# A nanobody against the tazA carrier domain, swap by swap

The target is the carrier domain of the non-reducing polyketide synthase tazA from Aspergillus terreus: SKVPGIVVEVLAELSGVEPDAIKMSTKLADIGIDSLVGMEMVHDLESKCECSLDMDEMAEVVTVNDVVQCVHKTL

The starting binder is a 115-residue nanobody: QLQLVESGGGLVQAGGSMRLSCAASRNVIDYYMGWHRQAPGKQRELVAQIFNIGAWYADSVKGRFTISRDNTKNTVYLQMNSLKVEDTAVYYCAARLYGEREWYWGQGTQVTVSS

Here is the predicted structure of the unmutated complex.
Amino acid sequence: SKVPGIVVEVLAELSGVEPDAIKMSTKLADIGIDSLVGMEMVHDLESKCECSLDMDEMAEVVTVNDVVQCVHKTL
Amino acid sequence: QLQLVESGGGLVQAGGSMRLSCAASRNVIDYYMGWHRQAPGKQRELVAQIFNIGAWYADSVKGRFTISRDNTKNTVYLQMNSLKVEDTAVYYCAARLYGEREWYWGQGTQVTVSS
């Protein structure tokens, strides 16, 4: 699956953190993803993955892996 | 396009305080402004970030560091208190316009905390 790589790419672009520092267990809060940056993340993921993410589920994500799982559910 | 210049670094004893400044070449009201640091042999890490009035801090600095901004001077500050040897690093100012993906970086300023 290409989803983990796409998620890491988007998060690196938004956070300014190097992709290699972003692991599946990384918490979004630990790389500065607040709710506003989270909206940018959702927009980018929907575009890159050609999907429509559930905003109620996205409000509950904690880790990078949680984001990956939310995207997978739409595929 | 946007240039960032850090100042205020230097040598300080553990337990001491230091204030870093980041002067921007233009108005940065709509930017995510932050401080990253890189210690010898380690990856660069996000330390603190500010957008509008909301501030974020890494767990390792909460309660000791304060980020603030003065939009009339296009300047962002990092007040560092209760400094530890582990805070020794090059500190970089970083900025990203909300809605865009390009990051702008300063040259970095060295902070050295001696025991």
């Amino acid at each position: 699956s290409k989803v983990p790589g796409i998620v890491v790419e988007v998060l690196a672009e938004l956070s300014g953190v190097e992709p290699d520092a972003i692991k599946m267990s990384t918490k979004l809060a630990d790389i500065g993803i607040d709710s506003l940056v989270g909206m940018e993340m959702v927009h980018d993921l929907e575009s890159k993955c050609e999907c429509s993410l559930d905003m109620d589920e996205m409000a509950e994500v904690v880790t990078v892996n949680d984001v990956v799982q939310c995207v997978h559910k739409t595929l | 396009q946007l240039q960032l210049v850090e100042s205020g670094g230097g040598l300080v004893q553990a337990g001491g305080s230091m204030r870093l400044s980041c002067a921007a070449s233009r108005n940065v009201i709509d930017y995510y402004m932050g401080w990253h640091r890189q210690a010898p042999g380690k990856q660069r890490e996000l330390v603190a970030q500010i957008f509008n009035i909301g501030a974020w801090y890494a767990d390792s600095v909460k309660g000791r560091f304060t980020i603030s901004r003065d939009n009339t001077k296009n300047t962002v500050y990092l007040q560092m208190n209760s400094l530890k040897v582990e805070d020794t690093a090059v500190y970089y100012c970083a900025a990203r316009l909300y809605g865009e993906r390009e990051w702008y970086w300063g040259q970095g300023t060295q902070v050295t905390v001696s025991s």

Numbering runs sequentially along each chain and follows no antibody scheme. All structures and outcomes here are a structural model's predictions, plausible but untested by experiment.

## The site

The target offers an acidic surface, including E13, E18, D30, D34, E40 and D44, interspersed with the hydrophobic L14, L36 and V37 and the loop glycines G16 and G32.

From the binder's third binding loop, CDR3, R96 forms a salt bridge with target E40, R101 pairs with target E40 and D44, and W103 lies across target L14, S15 and G16. In CDR2, Q49, F51 and W56 meet the target between A29 and L36, while Y32 of CDR1 touches target D34 and V37. Each trial alters the working design, meaning the best variant so far.

## Trial 1: F51D+L97R

With F51D+L97R, the binder's predicted affinity rises. In CDR2, D51 keeps the phenylalanine's contact with target L36, though it puts a negative charge near target D34. CDR3 position 97 has no steady contact before or after. Binder Y32 gains packing against target L36 and E40, Y98 loses its contact with that glutamate, and framework R44 gains a hydrogen bond to the target G16 backbone. The benefit may therefore be indirect. Both swaps carry forward.

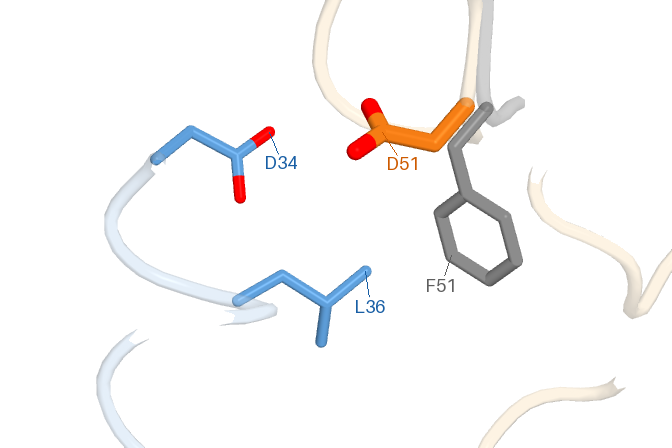
F51D beside target D34 and L36, with the old side chain gray, the new one orange and target residues blue. Dashes in these pictures mark polar contacts in a single prediction; some don't hold up in repeat predictions, and the text doesn't count them.

## Trial 2: W56L+R96H

Against the working design, W56L+R96H is predicted to give a far poorer binder, with no reliable placement on the target. W56 has no steady contact at this stage, whereas R96 pairs with target E40 and hydrogen-bonds to the target L14 backbone. Histidine, shorter and mostly neutral, probably cannot do both. Neither swap is kept.

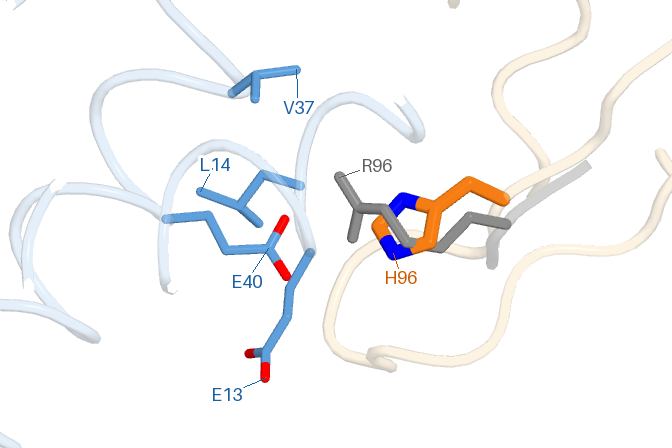
R96H with target E13, L14, V37 and E40.

## Trial 3: Y32K+D51N

The pair modeled here is Y32K+D51N, and it appears to impair binding severely. In the working design, Y32 rests on target L36, V37 and E40 and hydrogen-bonds to the last, while D51 touches target L36. Lysine's charge may suit this partly hydrophobic patch poorly, but no dependable complex emerges to check that. The pair is dropped.

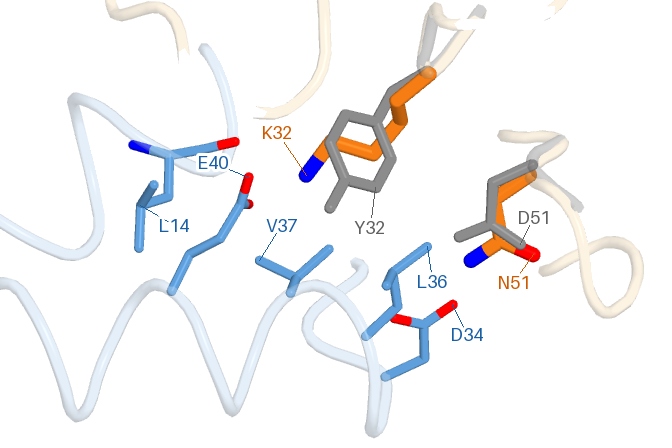
Y32K+D51N laid onto the working design's pose, with target L14, D34, L36, V37 and E40.

## Trial 4: Y32E+R101K

The model suggests that Y32E+R101K leaves affinity far lower, and the bound arrangement becomes uncertain. Glutamate at binder position 32 would face target E40, inviting repulsion. Lysine keeps the charge of R101 but may not span target E40 and D44. Either swap could contribute, and both are discarded.

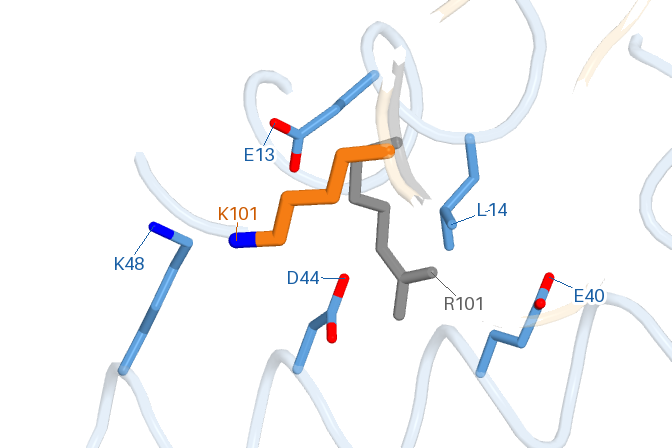
R101K superposed on the working design's pose, with target E13, L14, E40, D44 and K48.

## Trial 5: D51F+W103S

D51F+W103S makes predicted binding much weaker, leaving no trustworthy complex. D51F merely restores the starting residue beside target L36, so suspicion falls on W103S. Tryptophan covers target L14, S15 and G16 and donates a hydrogen bond to the target E13 backbone, and serine is probably too small for either job. The working design stands.

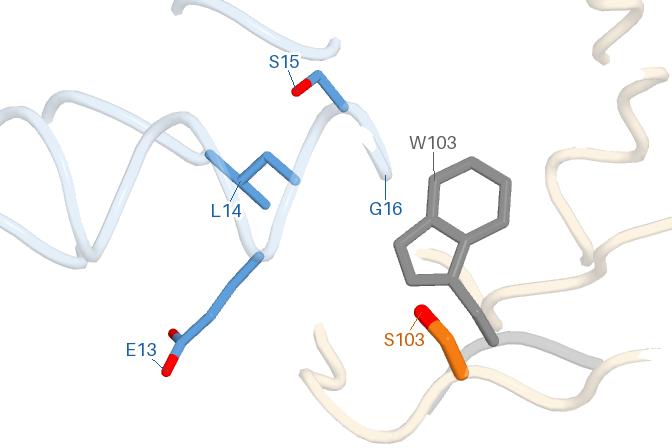
W103S next to target E13, L14, S15 and G16.

## Trial 6: R96T+G99Y

For R96T+G99Y, the computed consequence is a large loss of binding. Both original residues hold target E40, R96 by a salt bridge and G99 by a backbone hydrogen bond. Threonine removes the charge, and tyrosine may distort a CDR3 shape that glycine allows. The model cannot place this variant with confidence, and it is set aside.

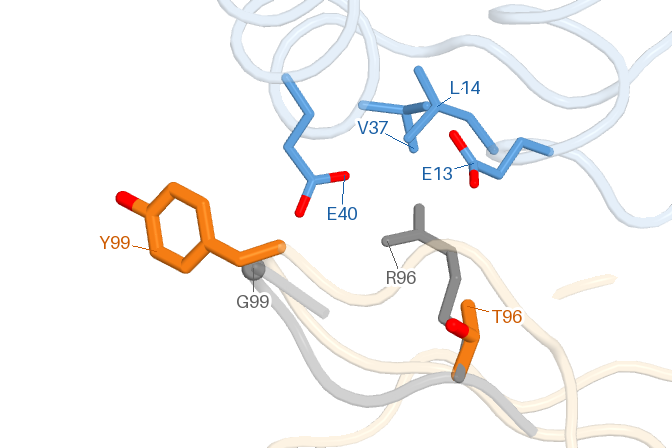
R96T+G99Y laid onto the working design's pose, with target E13, L14, V37 and E40.

## Trial 7: Y32L+W56L

With Y32L+W56L, predicted affinity rises sharply. L56 settles against target A29 and G32, where tryptophan had no steady hold, and binder Q49 adds packing against that glycine. Binder L32 only grazes target L14 and V37, giving up tyrosine's hydrogen bond. A closer CDR2 fit may explain the gain, though the swaps are not separated. Both join the working design, and R96H now looks the likelier problem in trial 2.

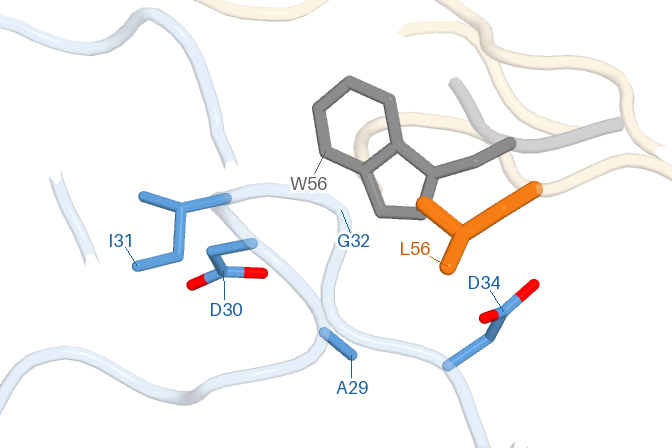
W56L among target A29, D30, I31, G32 and D34.

## Trial 8: R96K+G99T

R96K+G99T is predicted to bind far more poorly than the working design, with no convincing pose. Lysine preserves the charge but lacks the branched guanidinium group that may let R96 engage target E40 and the target L14 backbone together. Threonine could also disturb the G99 backbone's bond to target E40. Neither swap stays.

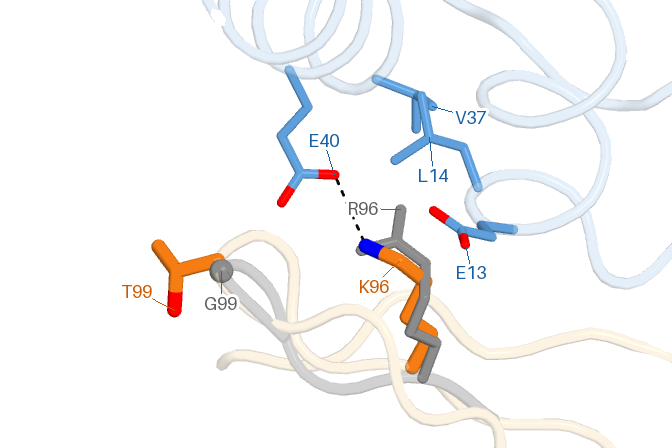
R96K+G99T near target E13, L14, V37 and E40.

## Trial 9: L56W+W103H

When modeled, L56W+W103H appears to impair binding greatly, and the binder's position is unresolved. The first swap removes the leucine lying on target A29 and G32, though earlier designs dock with tryptophan there. That points toward H103, whose smaller ring may cover target L14 through G16 inadequately. The pair is rejected.

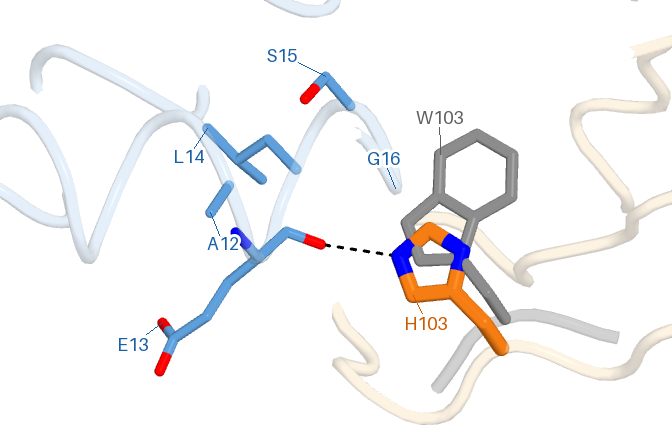
W103H along the target stretch from A12 to G16.

## Trial 10: I53Y+R96N

The model puts affinity far lower with I53Y+R96N and offers no reliable interface. In CDR2, I53 sits against target D34 and L36, where tyrosine might be too bulky. Asparagine cannot replace the R96 salt bridge to target E40, a loss that fits the earlier results at that position. The working design is unchanged.

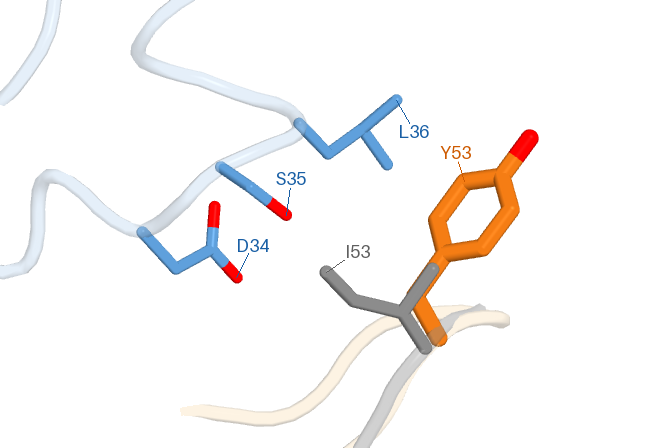
I53Y superposed on the working design's pose, with target D34, S35 and L36.

## Trial 11: Y98F+R101K

Y98F+R101K makes little difference to predicted binding. In CDR3, F98 extends tyrosine's contact with target L36 to V37 and E40. K101 keeps the salt bridge to target D44, loses the one to E40 and shifts its packing from target L14 to E13. Gains and losses may cancel, and the pair is not adopted. Tolerance of lysine here implicates Y32E in trial 4.

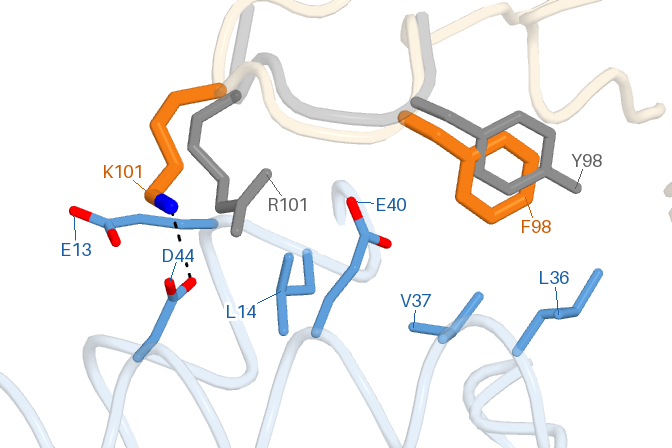
Y98F+R101K with target E13, L14, L36, V37, E40 and D44.

## Trial 12: L56W+Y98R

The expected consequence of L56W+Y98R is a loss of affinity. W56 touches target A29, D30 and G32 and adds a backbone hydrogen bond to the alanine, but R98 only brushes target L36 and E40. Framework contact with target G16 passes from W105 to H36. Losing tyrosine's packing against target L36 may outweigh the new bond. Neither swap is retained.

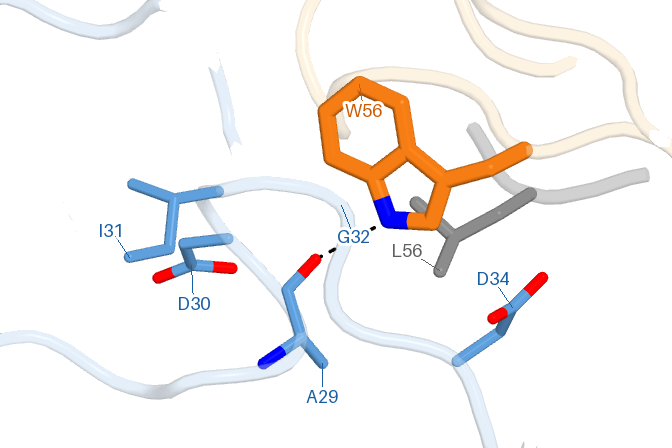
L56W beside target A29, D30, I31, G32 and D34.

## Trial 13: I53N+R101H

With I53N+R101H, computed affinity stays about where it was. N53 gives up most of isoleucine's contact with target D34 and L36. H101 trades the salt bridges to target E40 and D44 for a hydrogen bond to the latter and packing against target E13. The contacts do not explain why this costs so little. The working design keeps I53 and R101.

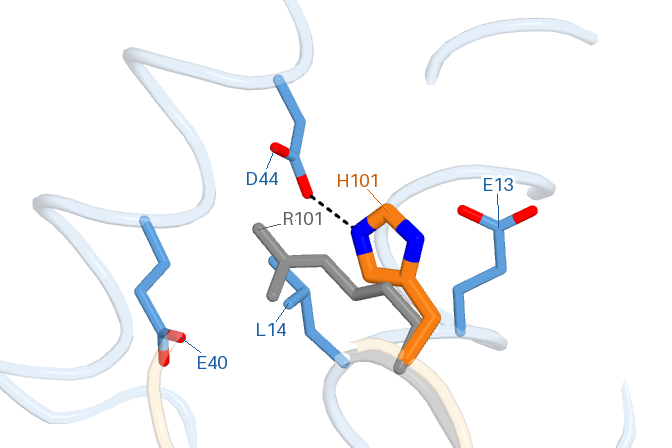
R101H facing target E13, L14, E40 and D44.

## Trial 14: Q49K+R101Y

Compared with the working design, Q49K+R101Y is predicted to be a poorer binder. K49 retains glutamine's hydrogen bond to the target G32 backbone and adds a salt bridge to target D34. Y101 hydrogen-bonds to target D44 but loses arginine's salt bridges. Histidine loses them too without evident harm, so tyrosine's bulk or the cost of burying lysine may matter more. Both swaps are dropped.

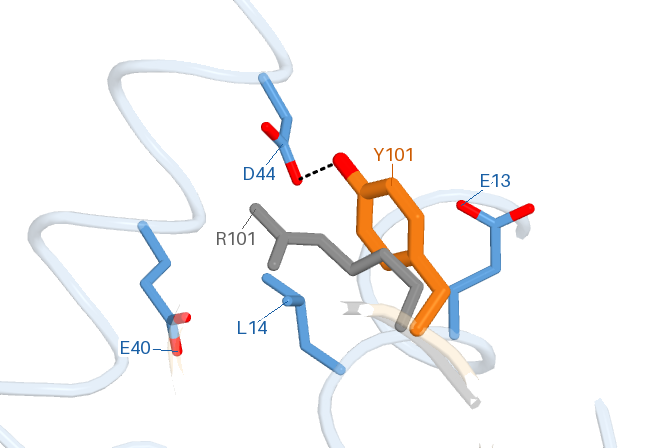
R101Y alongside target E13, L14, E40 and D44.

## Trial 15: I53G+Y98L

The modeled pair I53G+Y98L appears to leave binding essentially unaffected. Glycine abandons the packing against target D34 and L36, while L98 preserves tyrosine's contact with target L36. Framework Q43 gains a hydrogen bond to target D20. The side chain at 53 may be dispensable, or its loss may be offset. Neither swap carries forward.

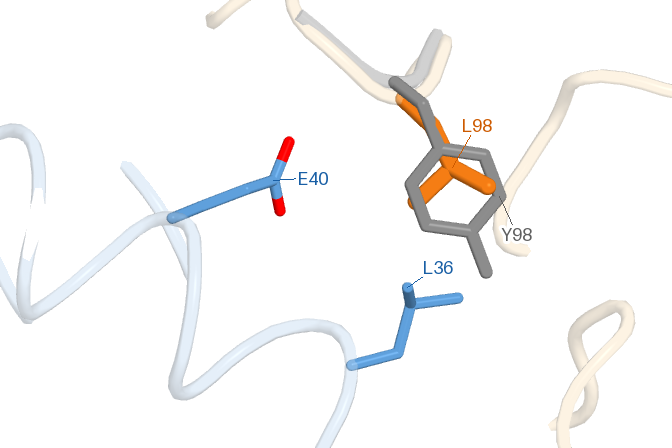
Y98L with target L36 and E40.

## Trial 16: Q49H+W103S

According to the model, Q49H+W103S leaves affinity much lower, with no credible docking. Histidine may disrupt the Q49 hydrogen bond to the target G32 backbone. However, W103S also accompanies the collapse in trial 5, so losing the ring over target L14 through G16 is the simpler explanation. The pair is discarded.

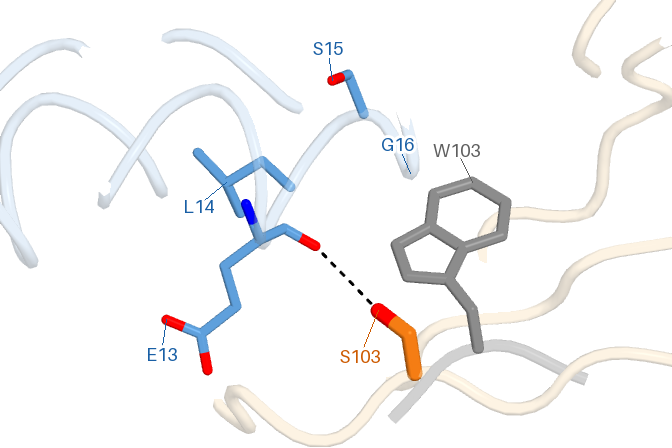
W103S opposite target E13, L14, S15 and G16.

## Trial 17: L32I+Y98L

L32I+Y98L makes predicted binding stronger. Binder I32 lightly touches target V37 and E40, where leucine grazed target L14 and V37. L98 keeps the contact with target L36 and adds E40. Since Y98L brings no net gain in trial 15, the two aliphatic residues may fit best together, although neither is tested alone. Both enter the working design.

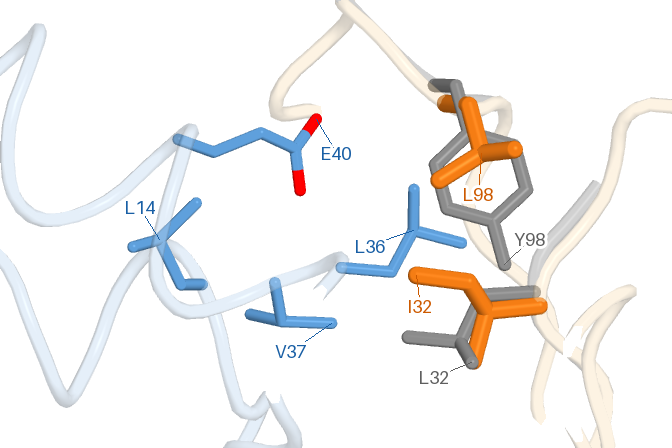
L32I+Y98L near target L14, L36, V37 and E40.

## Trial 18: G99Y+R101Q

For G99Y+R101Q, the prediction is a large loss of binding, without a well-defined complex. Glutamine cannot form the R101 salt bridges to target E40 and D44. Because trial 13 tolerates their absence, disturbance of the G99 backbone next to target E40 seems the likelier cause. Neither swap is kept.

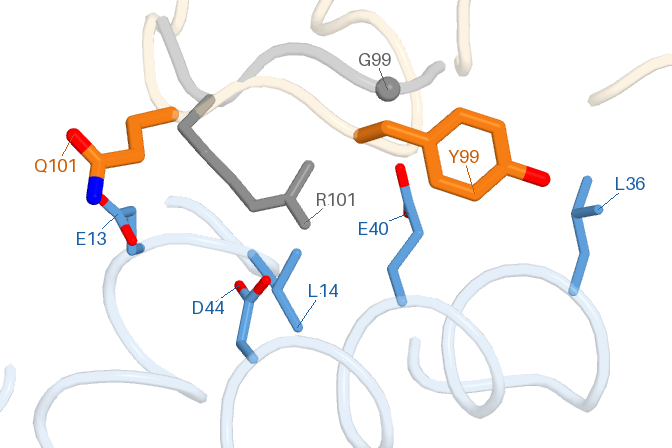
G99Y+R101Q laid onto the working design's pose, with target E13, L14, L36, E40 and D44.

## Trial 19: L56Y+W103F

With L56Y+W103F, predicted affinity falls. F103 still covers target L14, S15 and G16 but has no ring NH to bond with the target E13 backbone. Y56 exchanges leucine's contacts with target G32 and D34 for target A29 and D30, hydrogen-bonding to the aspartate. These new bonds apparently fail to repay the losses, and the working design stands.

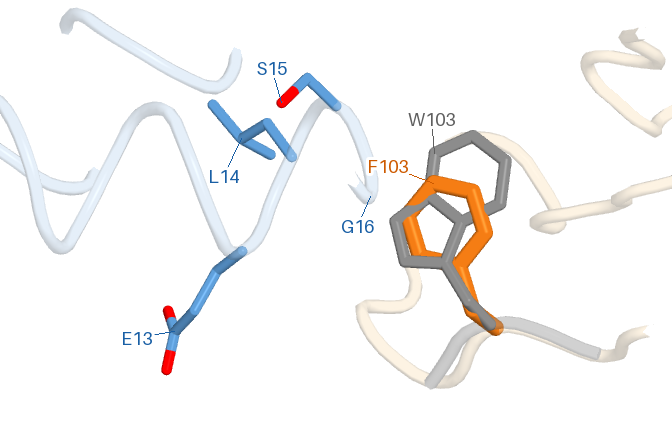
W103F over target E13, L14, S15 and G16.

## The resulting design

The best variant overall comes from trial 17 and is predicted to bind far better than the start, from which it differs by Y32I+F51D+W56L+L97R+Y98L.

Its sequence is: QLQLVESGGGLVQAGGSMRLSCAASRNVIDYIMGWHRQAPGKQRELVAQIDNIGALYADSVKGRFTISRDNTKNTVYLQMNSLKVEDTAVYYCAARRLGEREWYWGQGTQVTVSS

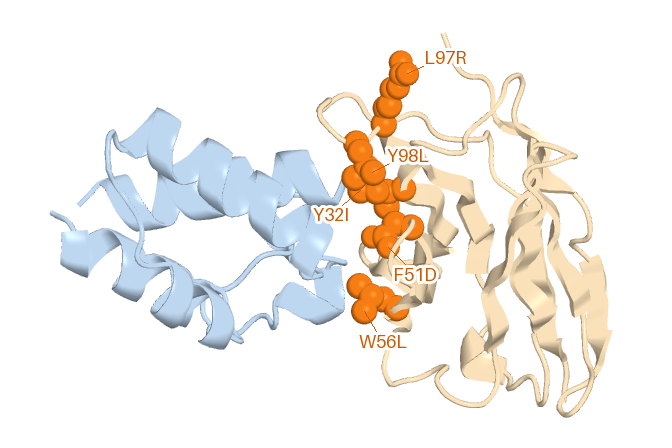
The whole final complex, with the target pale blue, the binder pale orange and side chains that differ from the start as orange spheres.

## What this target wants

Because every trial pairs two swaps, preferences at single positions are inferences. Most consistently, the predictions favor three binder residues in CDR3: arginine at 96 to engage target L14 and E40, glycine at 99 for its backbone bond to target E40, and tryptophan at 103 to cover target L14 through G16 while bonding to the target E13 backbone. Every variant replacing one of them fares worse. Position 101 is more forgiving: arginine reaches target E40 and D44, but lysine and histidine can be tolerated.

Around this core, the predictions favor medium-sized aliphatic side chains: isoleucine or leucine at 32 near target V37, leucine at 56 against target G32, and leucine at 98 against target L36. Glutamine at 49 supplies a bond to the target backbone, and position 53 can shrink. D51 and R97 help as a pair, for unclear reasons.

The predictions argue against charge at binder position 32, bulk at 99 and small residues at 103. Acidic as this target is, adding positive charge or hydrogen bonds does not reliably raise modeled affinity, so neither is worth pursuing at the expense of close packing.